Client: My target is a DUF2808 domain-containing protein from Cyanophyceae, possibly just one domain of it.

Target sequence: MGIGLSAFALIPTSLGAVQLRDGKTYFVQLPMLLGAETTRNSVYVSGATYYFAISLPANMGEPLQKIEISQTEGFETIGFIGDRTVTYLQTEAGRSEVRSKTEITRKEGSDRPTISVSFDSPLPADSQGKLIIGLRPVHNPRYDGVYLFGVTASPQGDRPNSQFLGYGRLSFYSSFH

Starting minibinder, 63 residues: QDDDDDFFDFENWSEEVIVRNHADNLVFFLRSGDGEQVQNILDFELQTKDFERFFKEFLKRLQ

The predicted pose of the binder on its target:
Amino acid sequence: MGIGLSAFALIPTSLGAVQLRDGKTYFVQLPMLLGAETTRNSVYVSGATYYFAISLPANMGEPLQKIEISQTEGFETIGFIGDRTVTYLQTEAGRSEVRSKTEITRKEGSDRPTISVSFDSPLPADSQGKLIIGLRPVHNPRYDGVYLFGVTASPQGDRPNSQFLGYGRLSFYSSFH
Amino acid sequence: QDDDDDFFDFENWSEEVIVRNHADNLVFFLRSGDGEQVQNILDFELQTKDFERFFKEFLKRLQ
Repeated sequence: MGIGLSAFALIPTSLGAVQLRDGKTYFVQLPMLLGAETTRNSVYVSGATYYFAISLPANMGEPLQKIEISQTEGFETIGFIGDRTVTYLQTEAGRSEVRSKTEITRKEGSDRPTISVSFDSPLPADSQGKLIIGLRPVHNPRYDGVYLFGVTASPQGDRPNSQFLGYGRLSFYSSFH
Repeated sequence: QDDDDDFFDFENWSEEVIVRNHADNLVFFLRSGDGEQVQNILDFELQTKDFERFFKEFLKRLQ
């Protein structure tokens, strides 16, 4: 069942590579955000890992170079320990660590950083697996509620056309009831 | 300590998490007019046995 009965097989090869009229590199079949989960959902605790799972289709058309994760909603900005980010690719054969570099950047005037996870070797266009990125917060937010994280994927190339994959949702709760 | 980490098994992600994530994002992409992402989510969910649960979650978010 993992053979990828994808619609891209219907695309004529005479259209050439996925380089379109604006000179940018595009995915043929997009990665799919599956969701986000935290290992600890109590407010203010430390030691949590926020896992984001991204399904990689059988034919992305281009290798996957980078995932960017940005908090877009929540009462408080969550800080992250960039060099503690973990990345795995899970396939039928098992789970393997993916070597990556994490960069935390922020726009001037914004307190909400973007966490950029760039792969040392771009993930092949035929990877067909579940990419799992674990972010390590300094601690969970102090205020309970819903926190949204926007996730964006970029193909390999000098001029990649990055694709917004949607929001991952994490919820945090007070320990008291 | 290690027992807290044992509760999270990312190899067996909850169907509920995935369904809710896609229901959330389907609403977002419909409202923003991103037809390609709408199609991607629908194509993914139509290939699962859980389309009915996904559609119910989506309908809840329209209320």

What is the site like?

Consultant: It is mostly strands, with hydrophobic target residues such as M32, L34, Y51, F164 and Y167, charged ones such as E37 and R169, and a loop including F27 and L30. Both the structures and the effect of each substitution on binding are computed, not measured. Each design builds on the best so far, called the template.

Client: How do N to D at position 21 and F to D at position 29 alter the interaction?

Consultant: The predicted interaction is greatly diminished, with no reliable pose. In the template's second helix, N21 lies against target L34 and G35 and hydrogen-bonds to the Y167 backbone, while binder F29 covers target F164, L165 and G166. Burying carboxylates there is probably costly, though their effects cannot be separated.

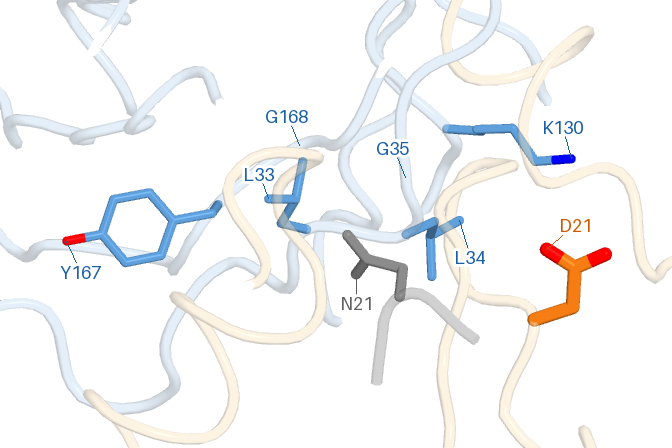
N to D at position 21, with the old side chain gray, the new one orange, and target residues including L34, G35 and Y167 blue. Only one of the repeated predictions is pictured each time, with dashes for its possible hydrogen bonds; some don't hold up in repeat predictions, and the text doesn't count them.

Client: F to Y at position 8: gain, loss, or wash?

Consultant: A predicted wash, so the template stays. This first-helix residue keeps target T39 and Y51, leaves E37, and hydrogen-bonds through its backbone to R95. Binder F10 meanwhile loses target Y88 and R95, so the changes may cancel.

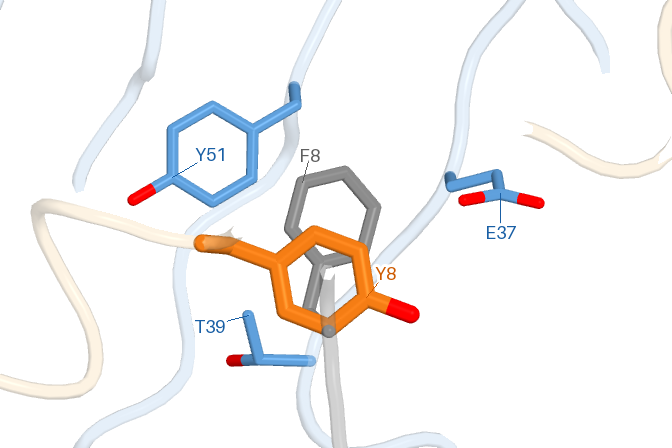
F to Y at position 8, with target E37, T39 and Y51.

Client: F to V at position 8 with F to Y at position 44: tighter, looser, or the same?

Consultant: About the same, as modelled, and neither is kept. Binder V8 trades target Y51 for T38, and binder E11 gains a salt bridge to target R95. In the third helix, Y44 rests on target M32 and L34 as phenylalanine does.

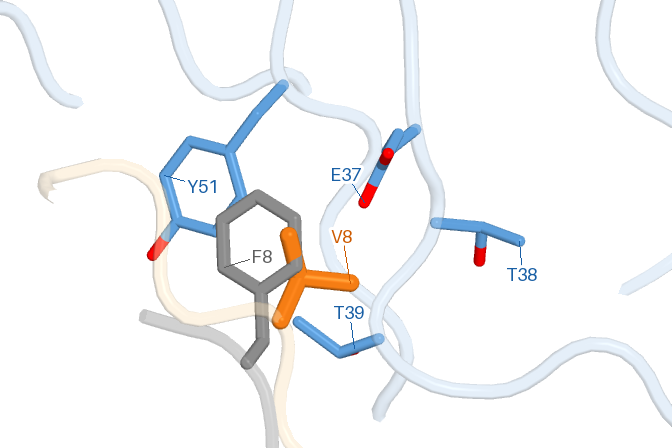
F to V at position 8, with target E37, T38, T39 and Y51.

Client: What does E to D at position 11 do to the interaction?

Consultant: It leaves the predicted interaction essentially unaltered. The glutamate lies against target Q90, which the shorter aspartate only grazes, suggesting that this contact matters little.

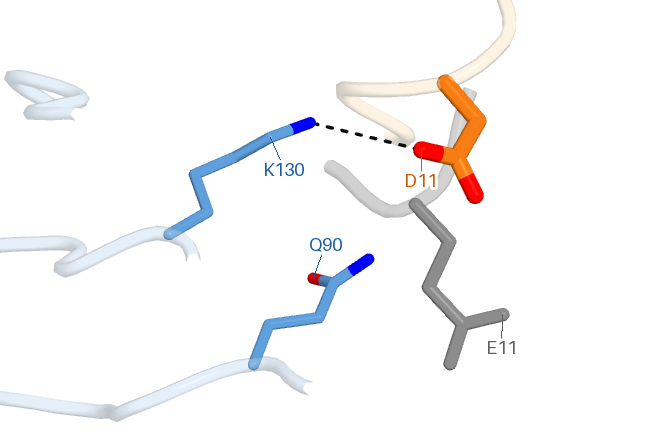
E to D at position 11, with target Q90 and K130.

Client: A quick check on D to H at position 4?

Consultant: A large predicted loss. Binder D4, in the first helix, forms a salt bridge with target R40, and the histidine version has no dependable placement. Losing that charge pair is the likely cause.

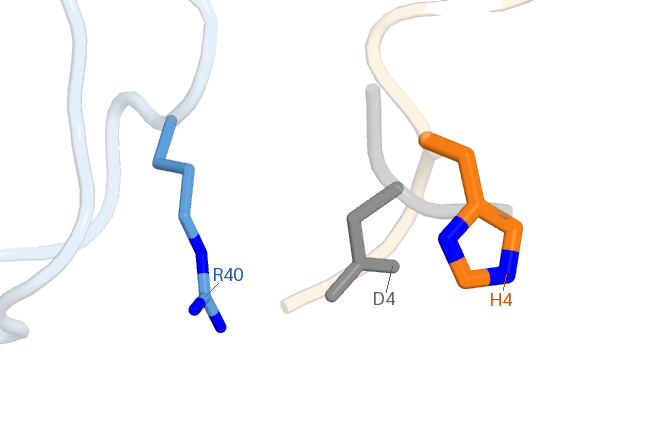
D to H at position 4, with target R40.

Client: Your verdict on F to Y at position 8 with F to Q at position 10?

Consultant: Much the same computed binding. Binder F10 sits among target Y51, Y88, R95 and I132, whereas glutamine merely brushes Y88, Q90 and R95. Binder Y8 has no lasting contact here. The contacts don't explain why losing this packing is tolerated.

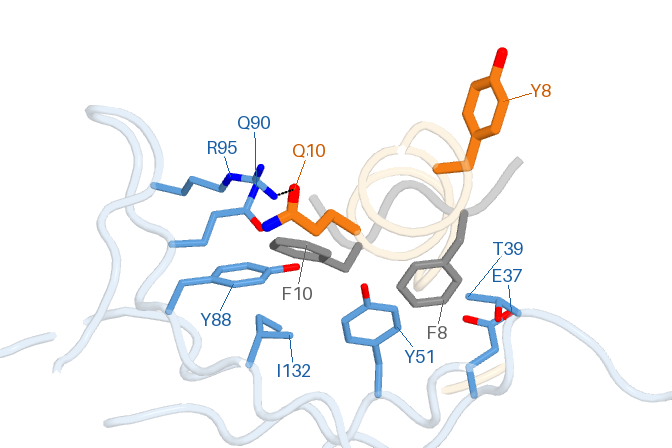
F to Y at position 8 and F to Q at position 10, with target Y51, Y88 and R95.

Client: How does F to M at position 29 alter the interaction?

Consultant: It is diminished in the prediction. The ring spans target F164, L165 and G166, but methionine reaches only F164. A broad, flat side chain seems to suit this strand better than a flexible one.

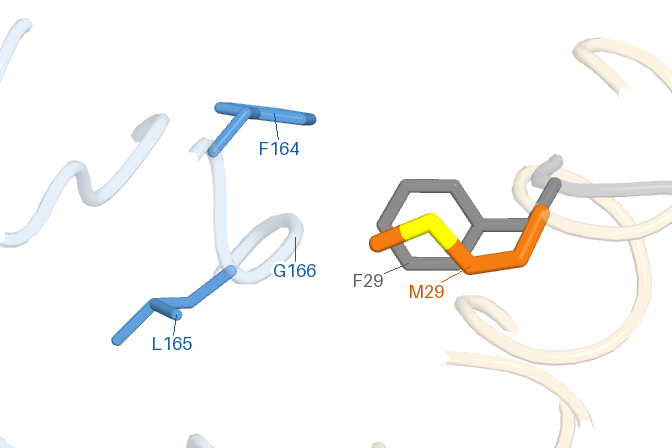
F to M at position 29, with target F164, L165 and G166.

Client: D to S at position 2: gain, loss, or wash?

Consultant: A computed wash. Neither side chain makes a persistent target contact from this end of the first helix.

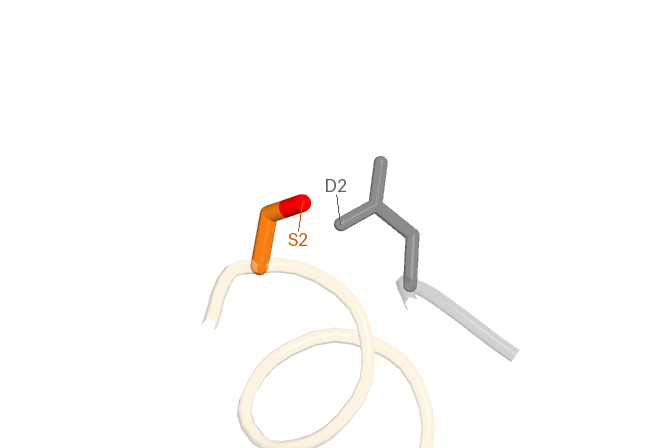
D to S at position 2, with no target residue near enough to draw.

Client: And the verdict on V to I at position 17 with N to L at position 40?

Consultant: Predicted to be far looser, without a trustworthy pose. In the template, V17 meets target E37, and binder N40 skims target L30 and M32. Extra bulk at 17 or the lost amide at 40 could be responsible.

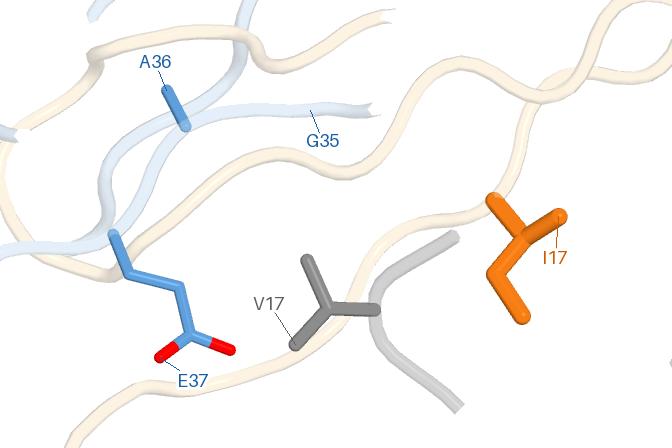
V to I at position 17, with target G35, A36 and E37.

Client: What is the effect of N to R at position 21 with F to V at position 29?

Consultant: The modelled interaction is sharply diminished, and the pose is uncertain. Arginine may not fit where asparagine bonds to the target's Y167 backbone, and valine probably covers less of the strand around target F164. Either could suffice.

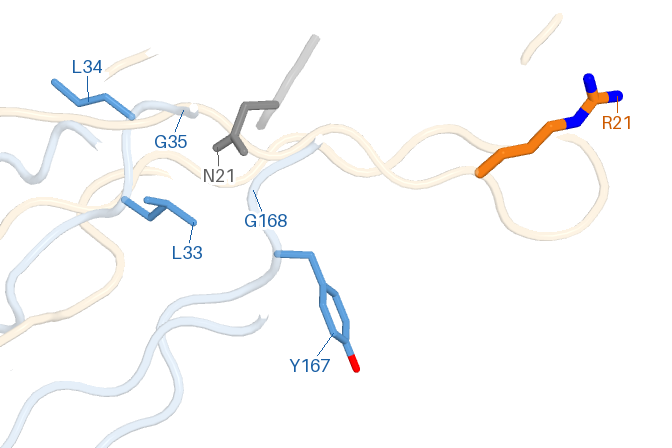
N to R at position 21, with target L34, G35 and Y167.

Client: F to A at position 10 with I to T at position 18: gain, loss, or wash?

Consultant: A heavy predicted loss, with no settled pose. Alanine removes the ring lying on target Y51, and threonine puts a polar group where binder I18 meets target L34. The earlier tolerance of glutamine at 10 casts suspicion on 18, without isolating it.

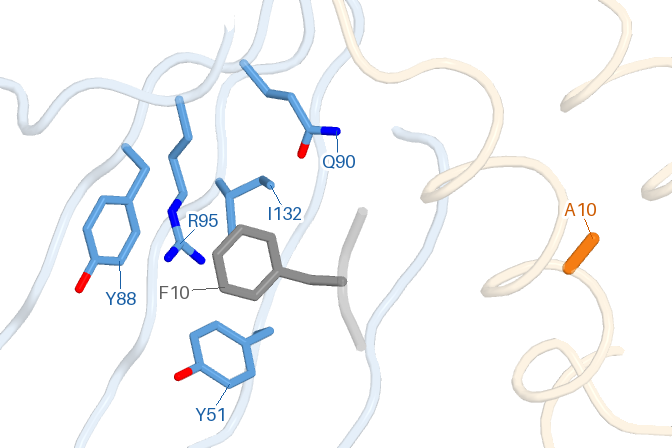
F to A at position 10, with target Y51, Y88, R95 and I132.

Client: D to N at position 4 with F to I at position 28: tighter, looser, or the same?

Consultant: Much looser, by prediction, and no convincing pose emerges. Asparagine lacks the charge that pairs with target R40, echoing the histidine design. But isoleucine also removes the ring against target F164 and Y167, so both may contribute.

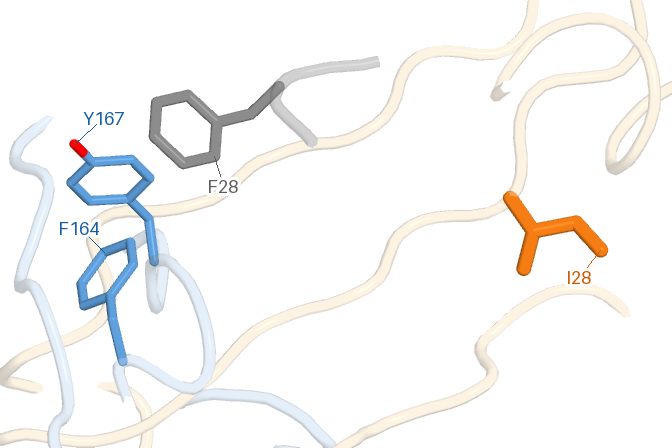
F to I at position 28, with target F164 and Y167.

Client: How do F to Y at position 28 and E to A at position 36 alter the interaction?

Consultant: They leave it about unaltered in the model, so the starting design remains the template. Tyrosine preserves the aromatic packing on target F164 and Y167. Alanine gives up most of glutamate's contact with target L30, apparently at little cost.

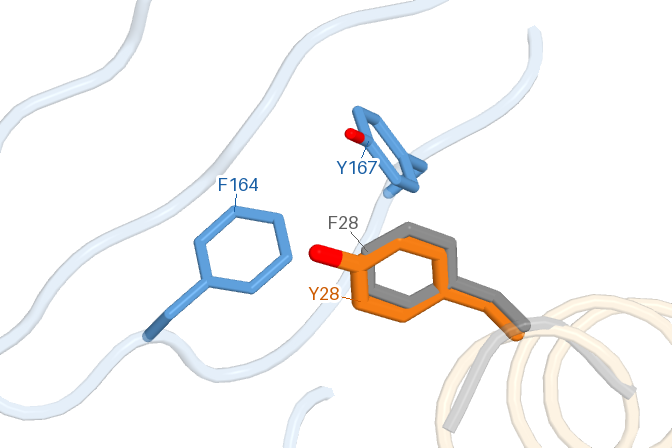
F to Y at position 28, with target F164 and Y167.

Client: A quick check on F to L at position 8 with I to T at position 41?

Consultant: A large computed loss, leaving the binder's placement unclear. Position 8 accepts tyrosine and valine in other designs, and binder I41 hardly reaches target M32, so contacts explain little. Threonine might unsettle the third helix.

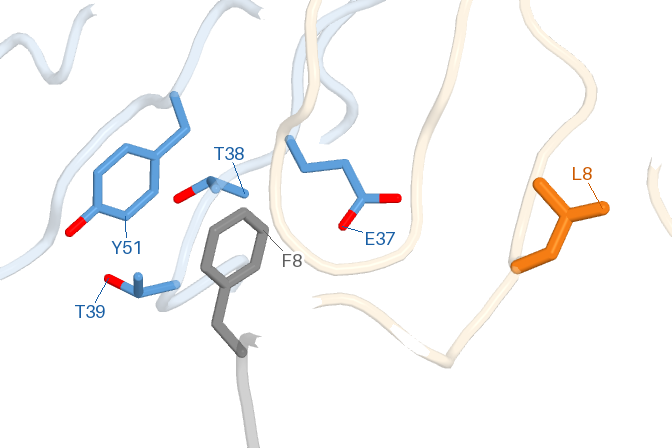
F to L at position 8, with target E37, T39 and Y51.

Client: Your verdict on W to M at position 13?

Consultant: Predicted tighter, and this becomes the template. From a binder loop, tryptophan contacts target G35, A36, E37, Y51, F52 and A53. Methionine drops Y51 and F52 and keeps the rest. A slimmer, flexible chain may settle more easily here, though contacts alone don't explain the gain.

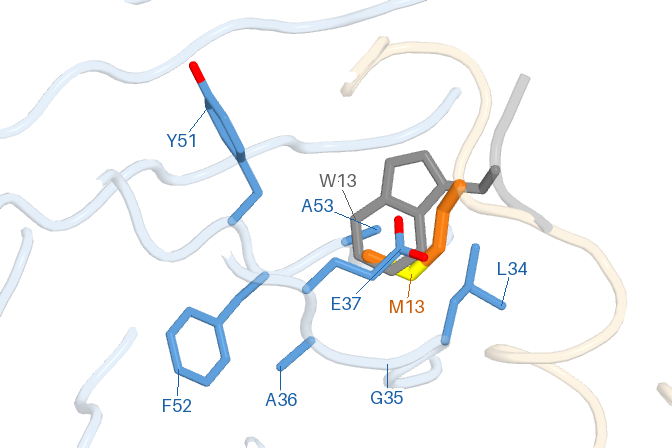
W to M at position 13, with target G35, A36, E37, Y51 and A53.

Client: What do D to A at position 5 and N to Y at position 21 do to the interaction?

Consultant: It is predicted to be greatly diminished, with no credible pose, so neither is kept. Binder D5 has no stable target contact, which makes position 21 the likelier cause. A bulky ring could crowd target L34 and G35 and forfeit the bond to Y167.

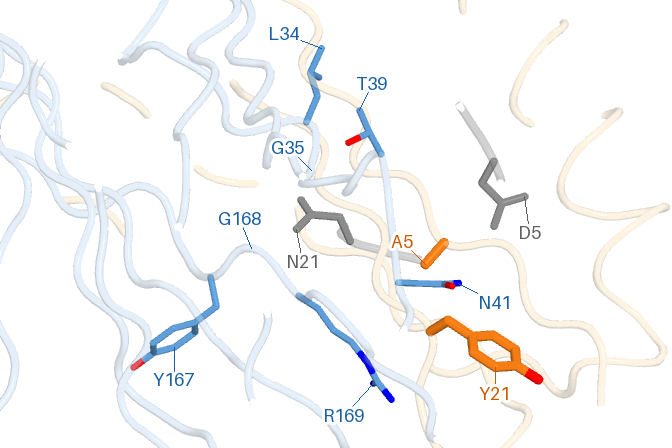
D to A at position 5 and N to Y at position 21, with target L34, G35, T39 and Y167.

Client: E to R at position 36 with F to Y at position 44: gain, loss, or wash?

Consultant: A predicted gain, and both enter the template. Arginine keeps the contact with target L30 and adds hydrogen bonds to the F27 and V28 backbone, which glutamate cannot donate. Binder N40 gains a bond to the target's L30 backbone, while binder Y44 stays on target M32 and L34. The new bonds point to arginine, but no design isolates it.

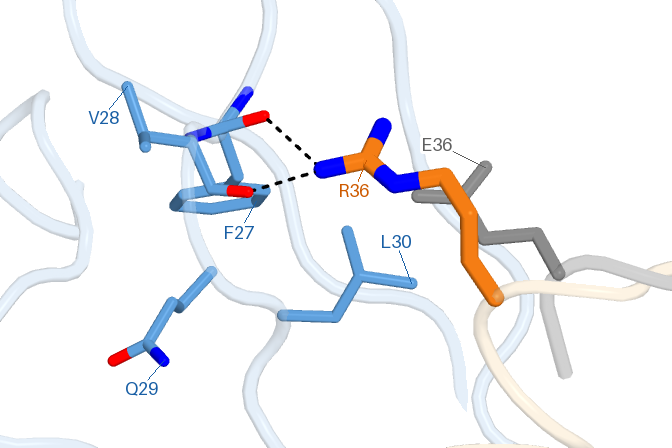
E to R at position 36, with target F27, V28, Q29 and L30.

Client: Which design is best overall?

Consultant: The one combining W to M at position 13, E to R at position 36 and F to Y at position 44. It is predicted to be far better than the start, with a confidently modelled interface.

Final sequence: QDDDDDFFDFENMSEEVIVRNHADNLVFFLRSGDGRQVQNILDYELQTKDFERFFKEFLKRLQ

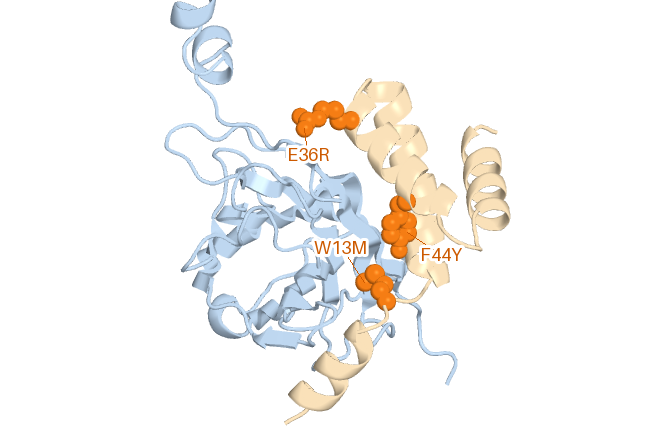
The final complex, with the target pale blue, the binder pale orange and the substituted side chains as orange spheres.

Client: So what does this target want from a binder?

Consultant: The predictions favor hydrophobic packing on its strands combined with hydrogen bonds to its backbone. In the binder's second helix, that means I18 on target L34, an aromatic ring at 28 and phenylalanine at 29 around target F164, and asparagine at 21 for the target's Y167 backbone. Binder H22, D24 and N25 add polar contacts, though no substitution probes them.

They also favor methionine over tryptophan at 13, and arginine at 36, facing the target loop, together with tyrosine at 44. Aspartate at 4 is worth keeping, although its salt bridge is not among the final design's contacts. Binder positions 2, 8, 10 and 11 look more forgiving.

They disfavor replacing binder D4 or F29. On evidence from paired substitutions only, they also warn against charge or bulk at 21, threonine at 18 or 41, and isoleucine at 17 combined with leucine at 40.